Target, a sialoadhesin-like protein from Protopterus annectens (possibly a single domain of it): MDFLKAVIVEYFLIQVLIQDSKTWEVDLPQKVIGIQDSCVVIPCTFNYPGVEKQSNDITIIWYKYNGNSQYTEIYHKKKNLNALADKYILVGDSRKKDCSLKITNLQKTDEGYYHLRVEIAQLDAFSFITQAAYVSVSGKNLSHSSFKQLS

Starting design, a 64-residue minibinder: QPPASFAERQLNPRERELLQRARQEYGGKDSPDYRQYIDFLRQLRRDGQRLSRVEQAFLEQSRQ

Co-folded model of the target and the binder:
Amino acid sequence: MDFLKAVIVEYFLIQVLIQDSKTWEVDLPQKVIGIQDSCVVIPCTFNYPGVEKQSNDITIIWYKYNGNSQYTEIYHKKKNLNALADKYILVGDSRKKDCSLKITNLQKTDEGYYHLRVEIAQLDAFSFITQAAYVSVSGKNLSHSSFKQLS
Amino acid sequence: QPPASFAERQLNPRERELLQRARQEYGGKDSPDYRQYIDFLRQLRRDGQRLSRVEQAFLEQSRQ
Repeated sequence: MDFLKAVIVEYFLIQVLIQDSKTWEVDLPQKVIGIQDSCVVIPCTFNYPGVEKQSNDITIIWYKYNGNSQYTEIYHKKKNLNALADKYILVGDSRKKDCSLKITNLQKTDEGYYHLRVEIAQLDAFSFITQAAYVSVSGKNLSHSSFKQLS
Repeated sequence: QPPASFAERQLNPRERELLQRARQEYGGKDSPDYRQYIDFLRQLRRDGQRLSRVEQAFLEQSRQ
């Protein structure tokens, strides 16, 4: 009896922990700071309306803003973007609602706004365009102004 | 008030709820966030991407 009750309680606790969201949500920083020639990760988690259990058919897509209302698709889980494939790496597991993106070999031209789009098989999708992360790229060498003051 | 578009009238209750939340998120046609979202959806259409039913309904209302 006590063992069976414990198993039932643990089963219910597990079910509570996998509770679905009622709407589209994303959690990512407003800004990340990377160093030129290094890598940065945009930490990212998301939720989607969980009426259907289709977690194994989630497509993560990332966009970079290029100005003038233009956006570049820099990562797509189901496409081979060739020259971009080594630049932008999804380090998260979308089945665990992890959308974290690694940007390798940072250059000053990588600075800017990045946003997430999520597609759930067949019918549902959302773009978190107003909740973009700004990637700031700092140079490696920051010492010039301090050196002038010492002299 | 513009009338509901054909696309909006075809949504199921859950999809309508998602449309209303998107309207709250982006505001009205005078909002910069609204314009940004519409421009992005238009780019997706030009690039041959399929929009969700809710995204299609949101885009359709912007043409009124």

The site combines target strands bearing Tyr63, Tyr71, Arg117 and Ser127 with loops bearing Thr23, Trp24, Ile129 and Thr130. The binder's third helix lies against the tyrosines and Ile129, its second helix runs past Thr23 and Thr130, and its fourth reaches Arg117. Every structure and binding outcome here is computed, not measured.

## Round 1

What follows from swapping two third-helix residues, Q43V and L44Q?

Prediction: Computed binding goes down sharply. Binder Gln43 ordinarily lies against target Tyr71 and hydrogen-bonds to its backbone, while Leu44 rests on Tyr63 and Arg117. The variant has no reliable placement. Valine cannot make that side-chain hydrogen bond and glutamine makes a hydrophobic contact polar, so either swap could be responsible. The starting sequence remains the working design.

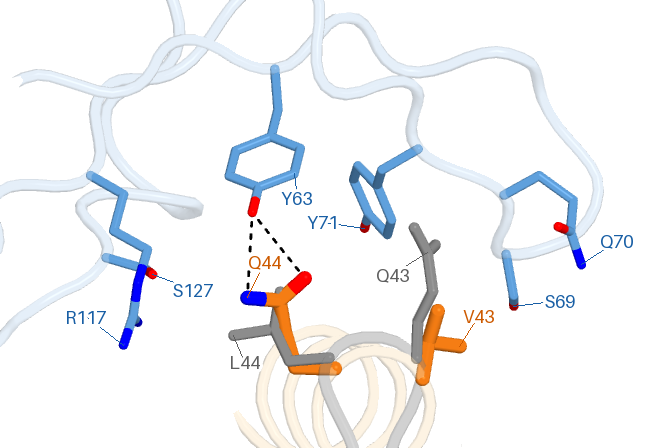
Q43V and L44Q near target Tyr63, Tyr71 and Arg117, with old side chains gray, new ones orange and target residues blue. Throughout, dashed lines are the polar contacts of just the one model drawn; a bond that most other predictions lack is treated as absent in the text.

## Round 2

How do E17R in the second helix and D33K in the third affect the complex?

Prediction: Predicted affinity increases, and both swaps enter the working design. Binder position 17 makes no lasting target contact before or after, and Lys33 leans on target Thr130 as Asp33 does. Trading two acids for two bases might improve the overall electrostatics, but the contacts do not explain the gain.

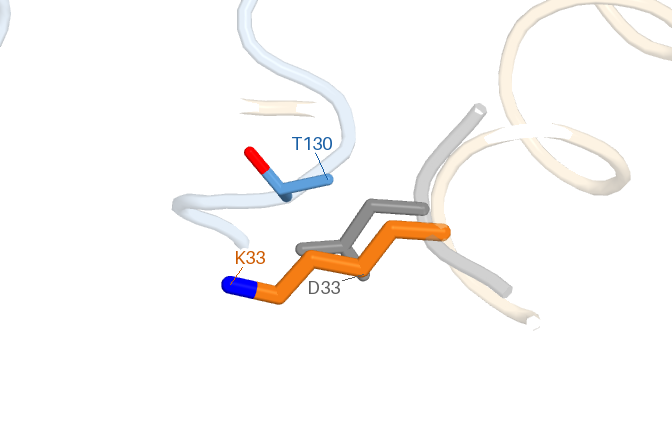
D33K beside target Thr130.

## Round 3

What about Q43D in the third helix, with Q49M in the following loop?

Prediction: The pair is computed to be strongly unfavorable and is dropped. The binder's Gln43 and Gln49 hydrogen-bond to the target's Tyr71 backbone and Glu73, respectively; without them, no dependable pose emerges. Aspartate is shorter and lacks glutamine's amide donor, while methionine is nonpolar. Their effects cannot be separated here.

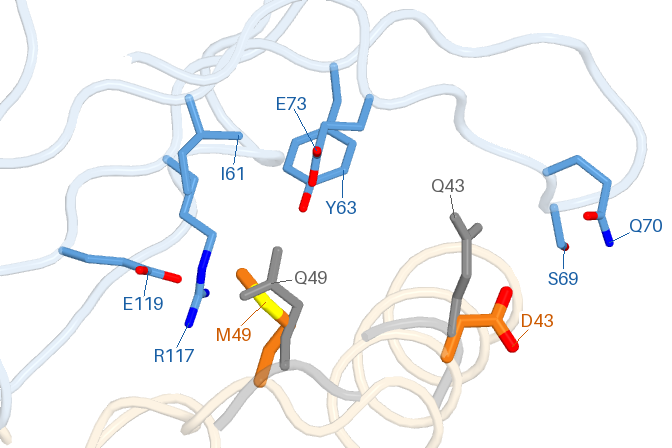
Q43D and Q49M near target Tyr63, Ser69 and Glu73.

## Round 4

What happens when Y26L and F40I replace two aromatic rings with aliphatic side chains?

Prediction: The swaps are predicted to destabilize the complex greatly, and neither is kept. Binder Tyr26, in the second helix, touches target Thr130. Phe40, in the third, nestles among Tyr63, Tyr71, His115, Ser127 and Ile129. The variant's position is uncertain. Isoleucine may fill that broad patch poorly, though losing Tyr26 could also matter.

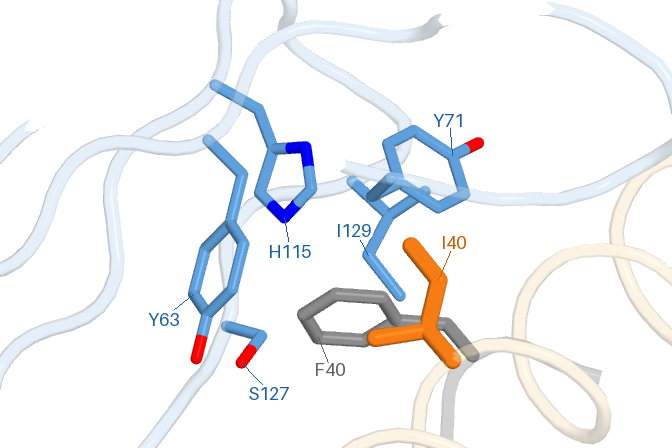
F40I among target Tyr63, Tyr71, His115, Ser127 and Ile129.

## Round 5

How does the design fare with R21T in the second helix and L51Q in a loop?

Prediction: Computed binding goes down, so the working design stands. Binder Arg21 lies against target Thr23 and hydrogen-bonds to it, whereas the short Thr21 only grazes it. Position 51 merely brushes Arg117 either way. Lost reach at 21 is the likelier cause, although it is not isolated.

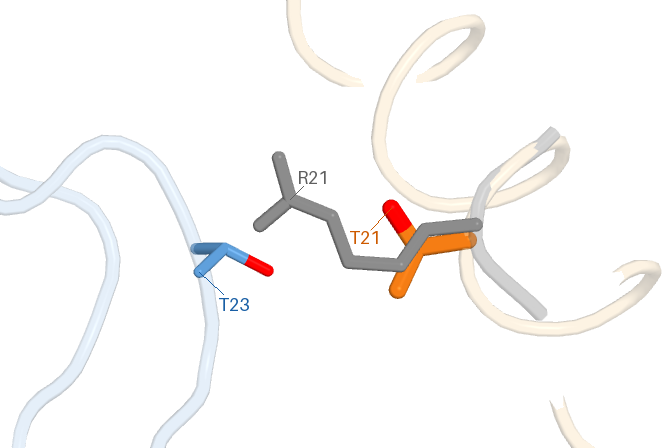
R21T beside target Thr23.

## Round 6

What is the effect of two loop swaps, D30G and Q49T?

Prediction: The predicted effect is positive, and both are carried forward. Binder position 30 has no sustained target contact with either residue. Thr49 gives up glutamine's hydrogen bond to target Glu73 and only skims Arg117 and Glu119, so that bond appears dispensable. Glycine may ease the loop's turn, but the contacts offer no clear explanation.

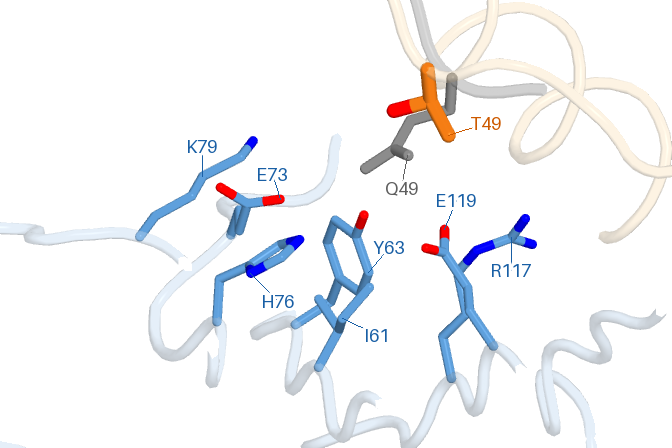
Q49T near target Glu73, Arg117 and Glu119.

## Round 7

What do F40L and L44K, a turn apart on the third helix, do to the interface?

Prediction: Predicted affinity decreases steeply, and the pair is discarded. Binder Phe40 and Leu44 share target Tyr63, with Phe40 also covering Tyr71, Ser127 and Ile129, and Leu44 meeting Arg117. The variant cannot be placed with confidence. Leucine offers less surface than phenylalanine, and lysine would bring a positive charge close to Arg117; either could disrupt this cluster.

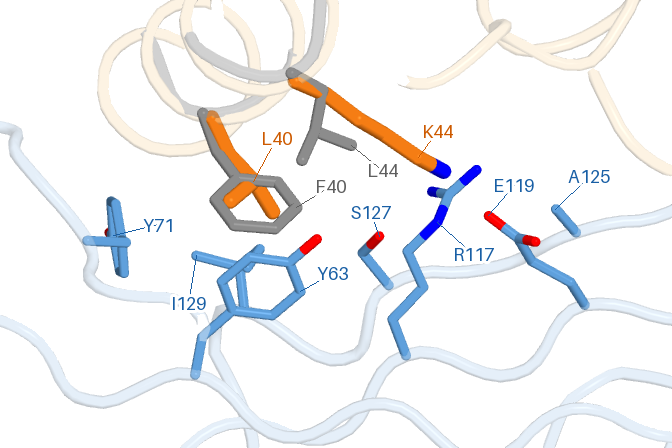
F40L and L44K laid onto the earlier design's pose, near target Tyr63, Tyr71, Arg117 and Ile129.

## Round 8

What results from K33L alone, in the third helix?

Prediction: The swap is computed to be favorable and joins the working design. Binder Leu33 touches target Thr130 less than lysine does, so the gain probably arises indirectly. In the second helix, Arg21 now hydrogen-bonds to the target's Trp24 backbone and lies against Phe126, and Leu18 moves from Pro49 to Trp24. Salt bridges from binder Arg14 to target Asp124 and from Arg17 to Asp20 disappear. Leucine may help the helices settle into this arrangement.

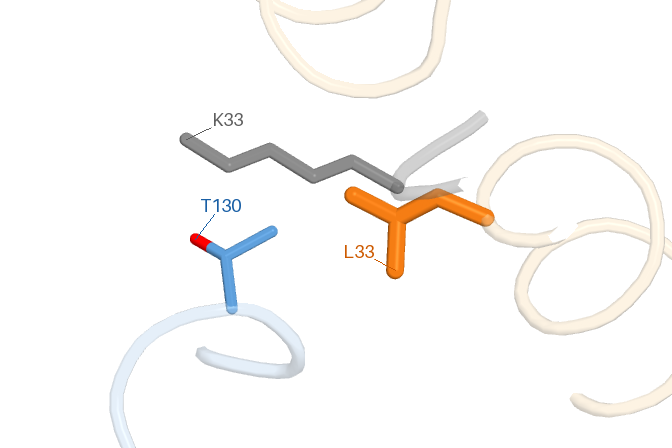
K33L beside target Thr130.

## Round 9

What does R21Q do on its own?

Prediction: Computed binding goes down by a wide margin, so Arg21 stays. Binder Gln21 rests on target Thr23, without arginine's bond to the Trp24 backbone or its contact with Phe126. The binder's Arg14 also leaves target Pro49, and Gln36 leaves Tyr65. Arginine's length and flat, charged tip probably let it reach a backbone carbonyl and an aromatic ring together.

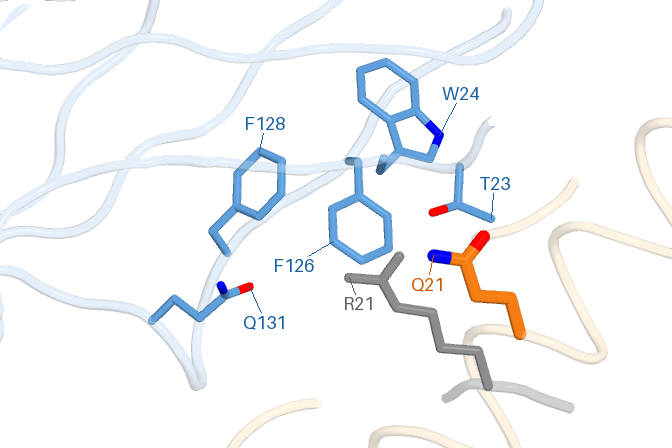
R21Q near target Thr23, Trp24 and Phe126.

## Round 10

How does the complex respond to E25Q, which removes a charge from the second helix?

Prediction: The predicted effect is strongly negative, and the swap is rejected. Binder Glu25 has only a glancing contact with target Thr130, and Gln25 grazes both Thr130 and Phe126. The larger change is nearby: binder Arg21 loses Trp24 and Phe126, and Leu18 slips from Trp24 back to Pro49. One turn from Arg21, the glutamate may hold that arginine in position.

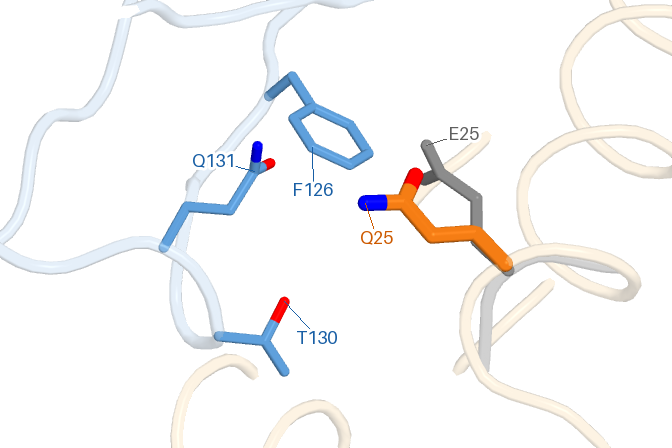
E25Q near target Phe126 and Thr130, with the old binder laid onto the new pose.

## Round 11

What if R21Q comes with the loop swap S52G?

Prediction: This combination is predicted to destabilize the complex severely and is set aside. Binder Gln21 holds no steady target contact, and Gly52 only brushes Ala125, on which serine sits. The backbones of binder Arg50 and Arg53 gain hydrogen bonds to target Arg117 and Asp124, but binder Glu15 comes near the like-charged Asp124 and Tyr26 leaves Ile129. R21Q alone is costly, so glycine's share is unclear.

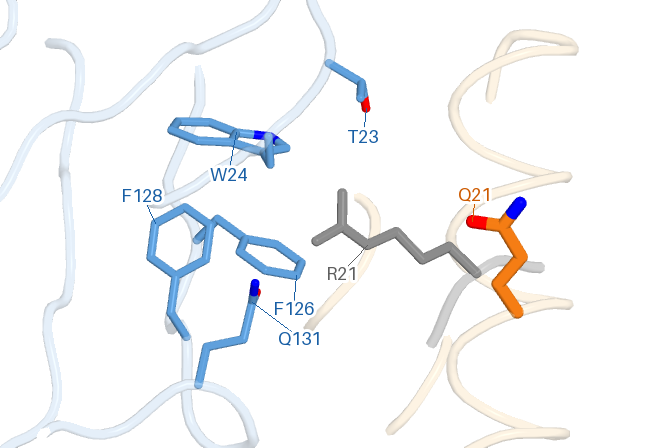
R21Q near target Thr23, Trp24 and Phe126.

## Round 12

And if R21Q is paired with A7L in the first helix?

Prediction: Predicted affinity decreases greatly, leaving the working design unchanged. Binder position 7 has no stable target contact in either form. Here Gln21 touches target Thr23 and Trp24 and keeps the hydrogen bond to the Trp24 backbone, yet still misses Phe126. That bond alone therefore seems insufficient; arginine's charge or its contact with the ring may be needed too.

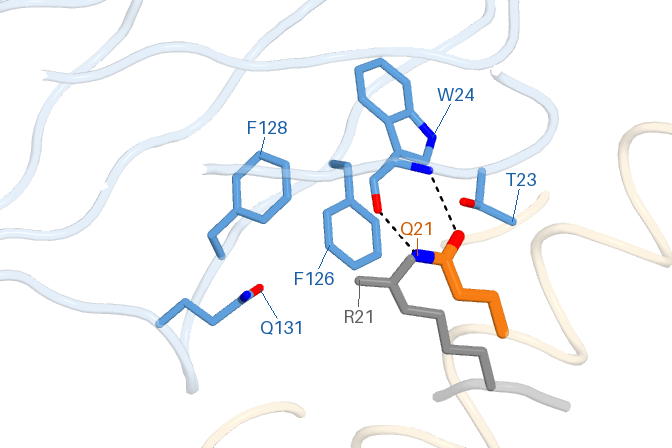
R21Q beside target Thr23, Trp24 and Phe126.

## Round 13

What comes of E15W, which puts a large ring on the second helix?

Prediction: The swap is computed to be highly unfavorable and is not adopted. Binder Glu15 has no persistent target contact, yet the tryptophan variant finds no reliable pose. The contacts give no reason; added bulk or lost charge might disturb the binder's own fold.

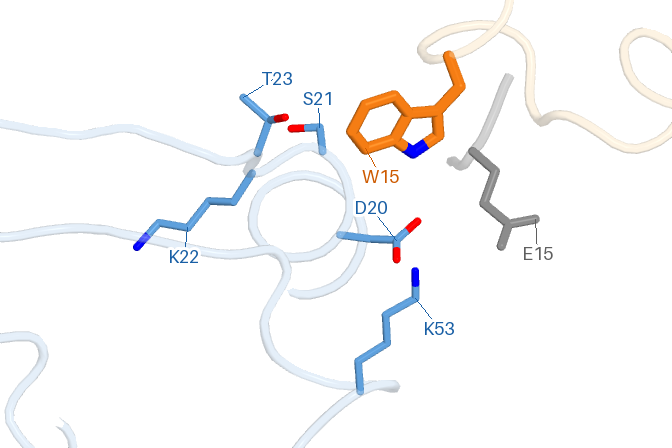
E15W laid onto the earlier design's pose, near target Asp20, Lys22 and Thr23.

## Round 14

How does R21Q fare alongside the loop swap R50K?

Prediction: Computed binding goes down markedly, and both arginines stay. Binder position 50 only skims target Arg117 with either residue. Gln21 trades Trp24 and Phe126 for Thr23, and binder Gln36 loses target Tyr65. A regained salt bridge from binder Arg14 to target Asp124 evidently does not compensate. R21Q could account for the whole decline.

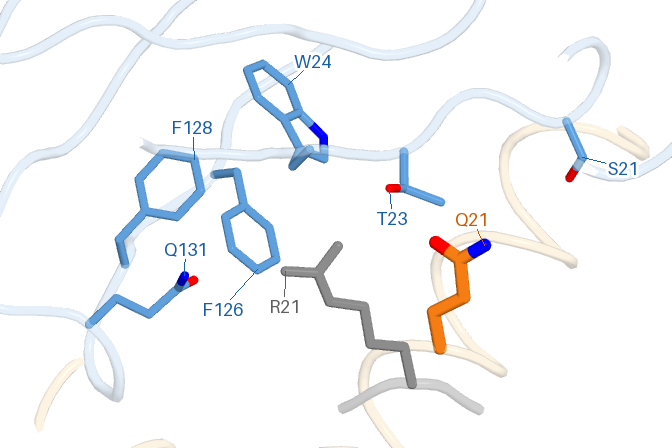
R21Q near target Ser21, Thr23, Trp24 and Phe126.

## Round 15

What does enlarging a third-helix contact with L44F do?

Prediction: The predicted effect is large and negative, so leucine is retained. Binder Leu44 fits against target Tyr63 and Arg117, while the phenylalanine variant has no trustworthy placement. Together with the glutamine and lysine variants, which carry second swaps, this suggests a position needing both hydrophobicity and leucine's size and shape.

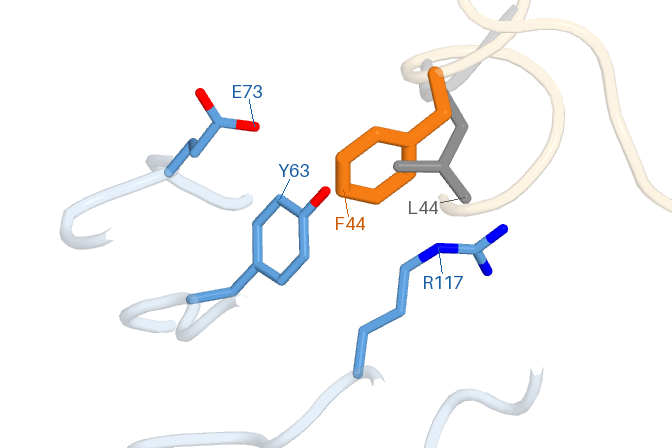
L44F laid onto the earlier design's pose, near target Tyr63, Glu73 and Arg117.

## Round 16

What is the consequence of E55T in the fourth helix?

Prediction: The swap is predicted to destabilize the complex substantially and is left out. Binder Glu55 forms a salt bridge with target Arg117, which short, neutral threonine cannot make. No dependable pose remains, suggesting that this charge pair anchors the fourth helix.

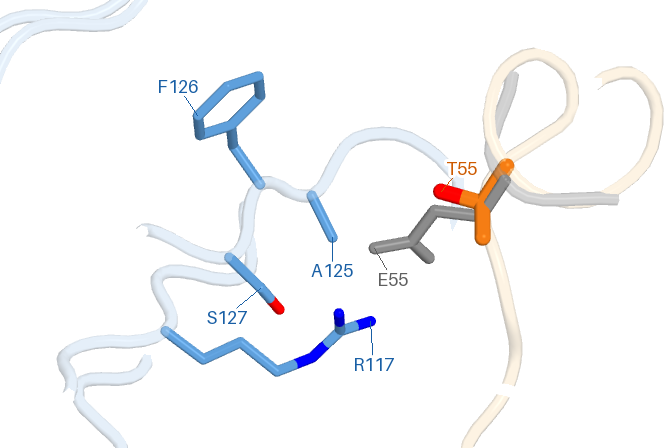
E55T laid onto the earlier design's pose, near target Arg117 and Ala125.

## What the target wants

The best design comes from round 8 and carries E17R, D30G, D33L and Q49T. It has a confidently modelled interface and far stronger predicted binding than the start.

Final design: QPPASFAERQLNPRERRLLQRARQEYGGKGSPLYRQYIDFLRQLRRDGTRLSRVEQAFLEQSRQ

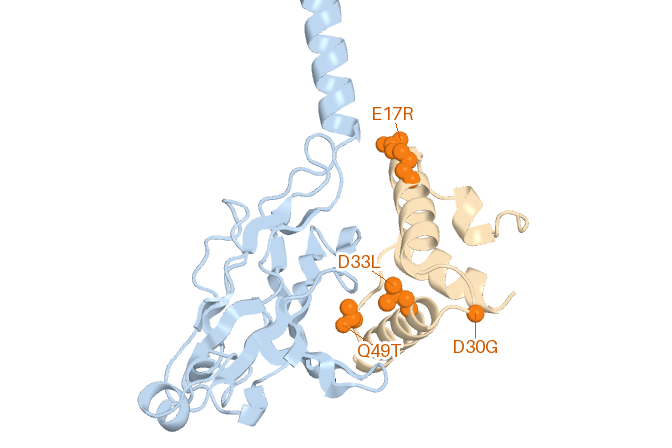
The whole final complex, target pale blue and binder pale orange, with side chains that differ from the start as orange spheres.

The predictions favor a third helix with leucine at 44 against target Tyr63 and Arg117. They also support an aromatic ring at 40 among Tyr63, Tyr71, Ser127 and Ile129, and glutamine at 43 for the Tyr71 backbone, though these two positions change only in paired swaps. Binder Gln36 and Asp39 add hydrogen bonds to target Tyr71 and Ser69, while Tyr26 and Tyr37 cover Ile129.

On the flanks, the predictions favor a long, basic Arg21 reaching target Trp24 and Phe126, an acidic Glu25 beside it, and an acidic Glu55 facing target Arg117. They disfavor shortening or neutralizing these three, enlarging Leu44, and placing tryptophan at 15. The computed gains come from swaps at the margins, including leucine at 33, that preserve the central contacts.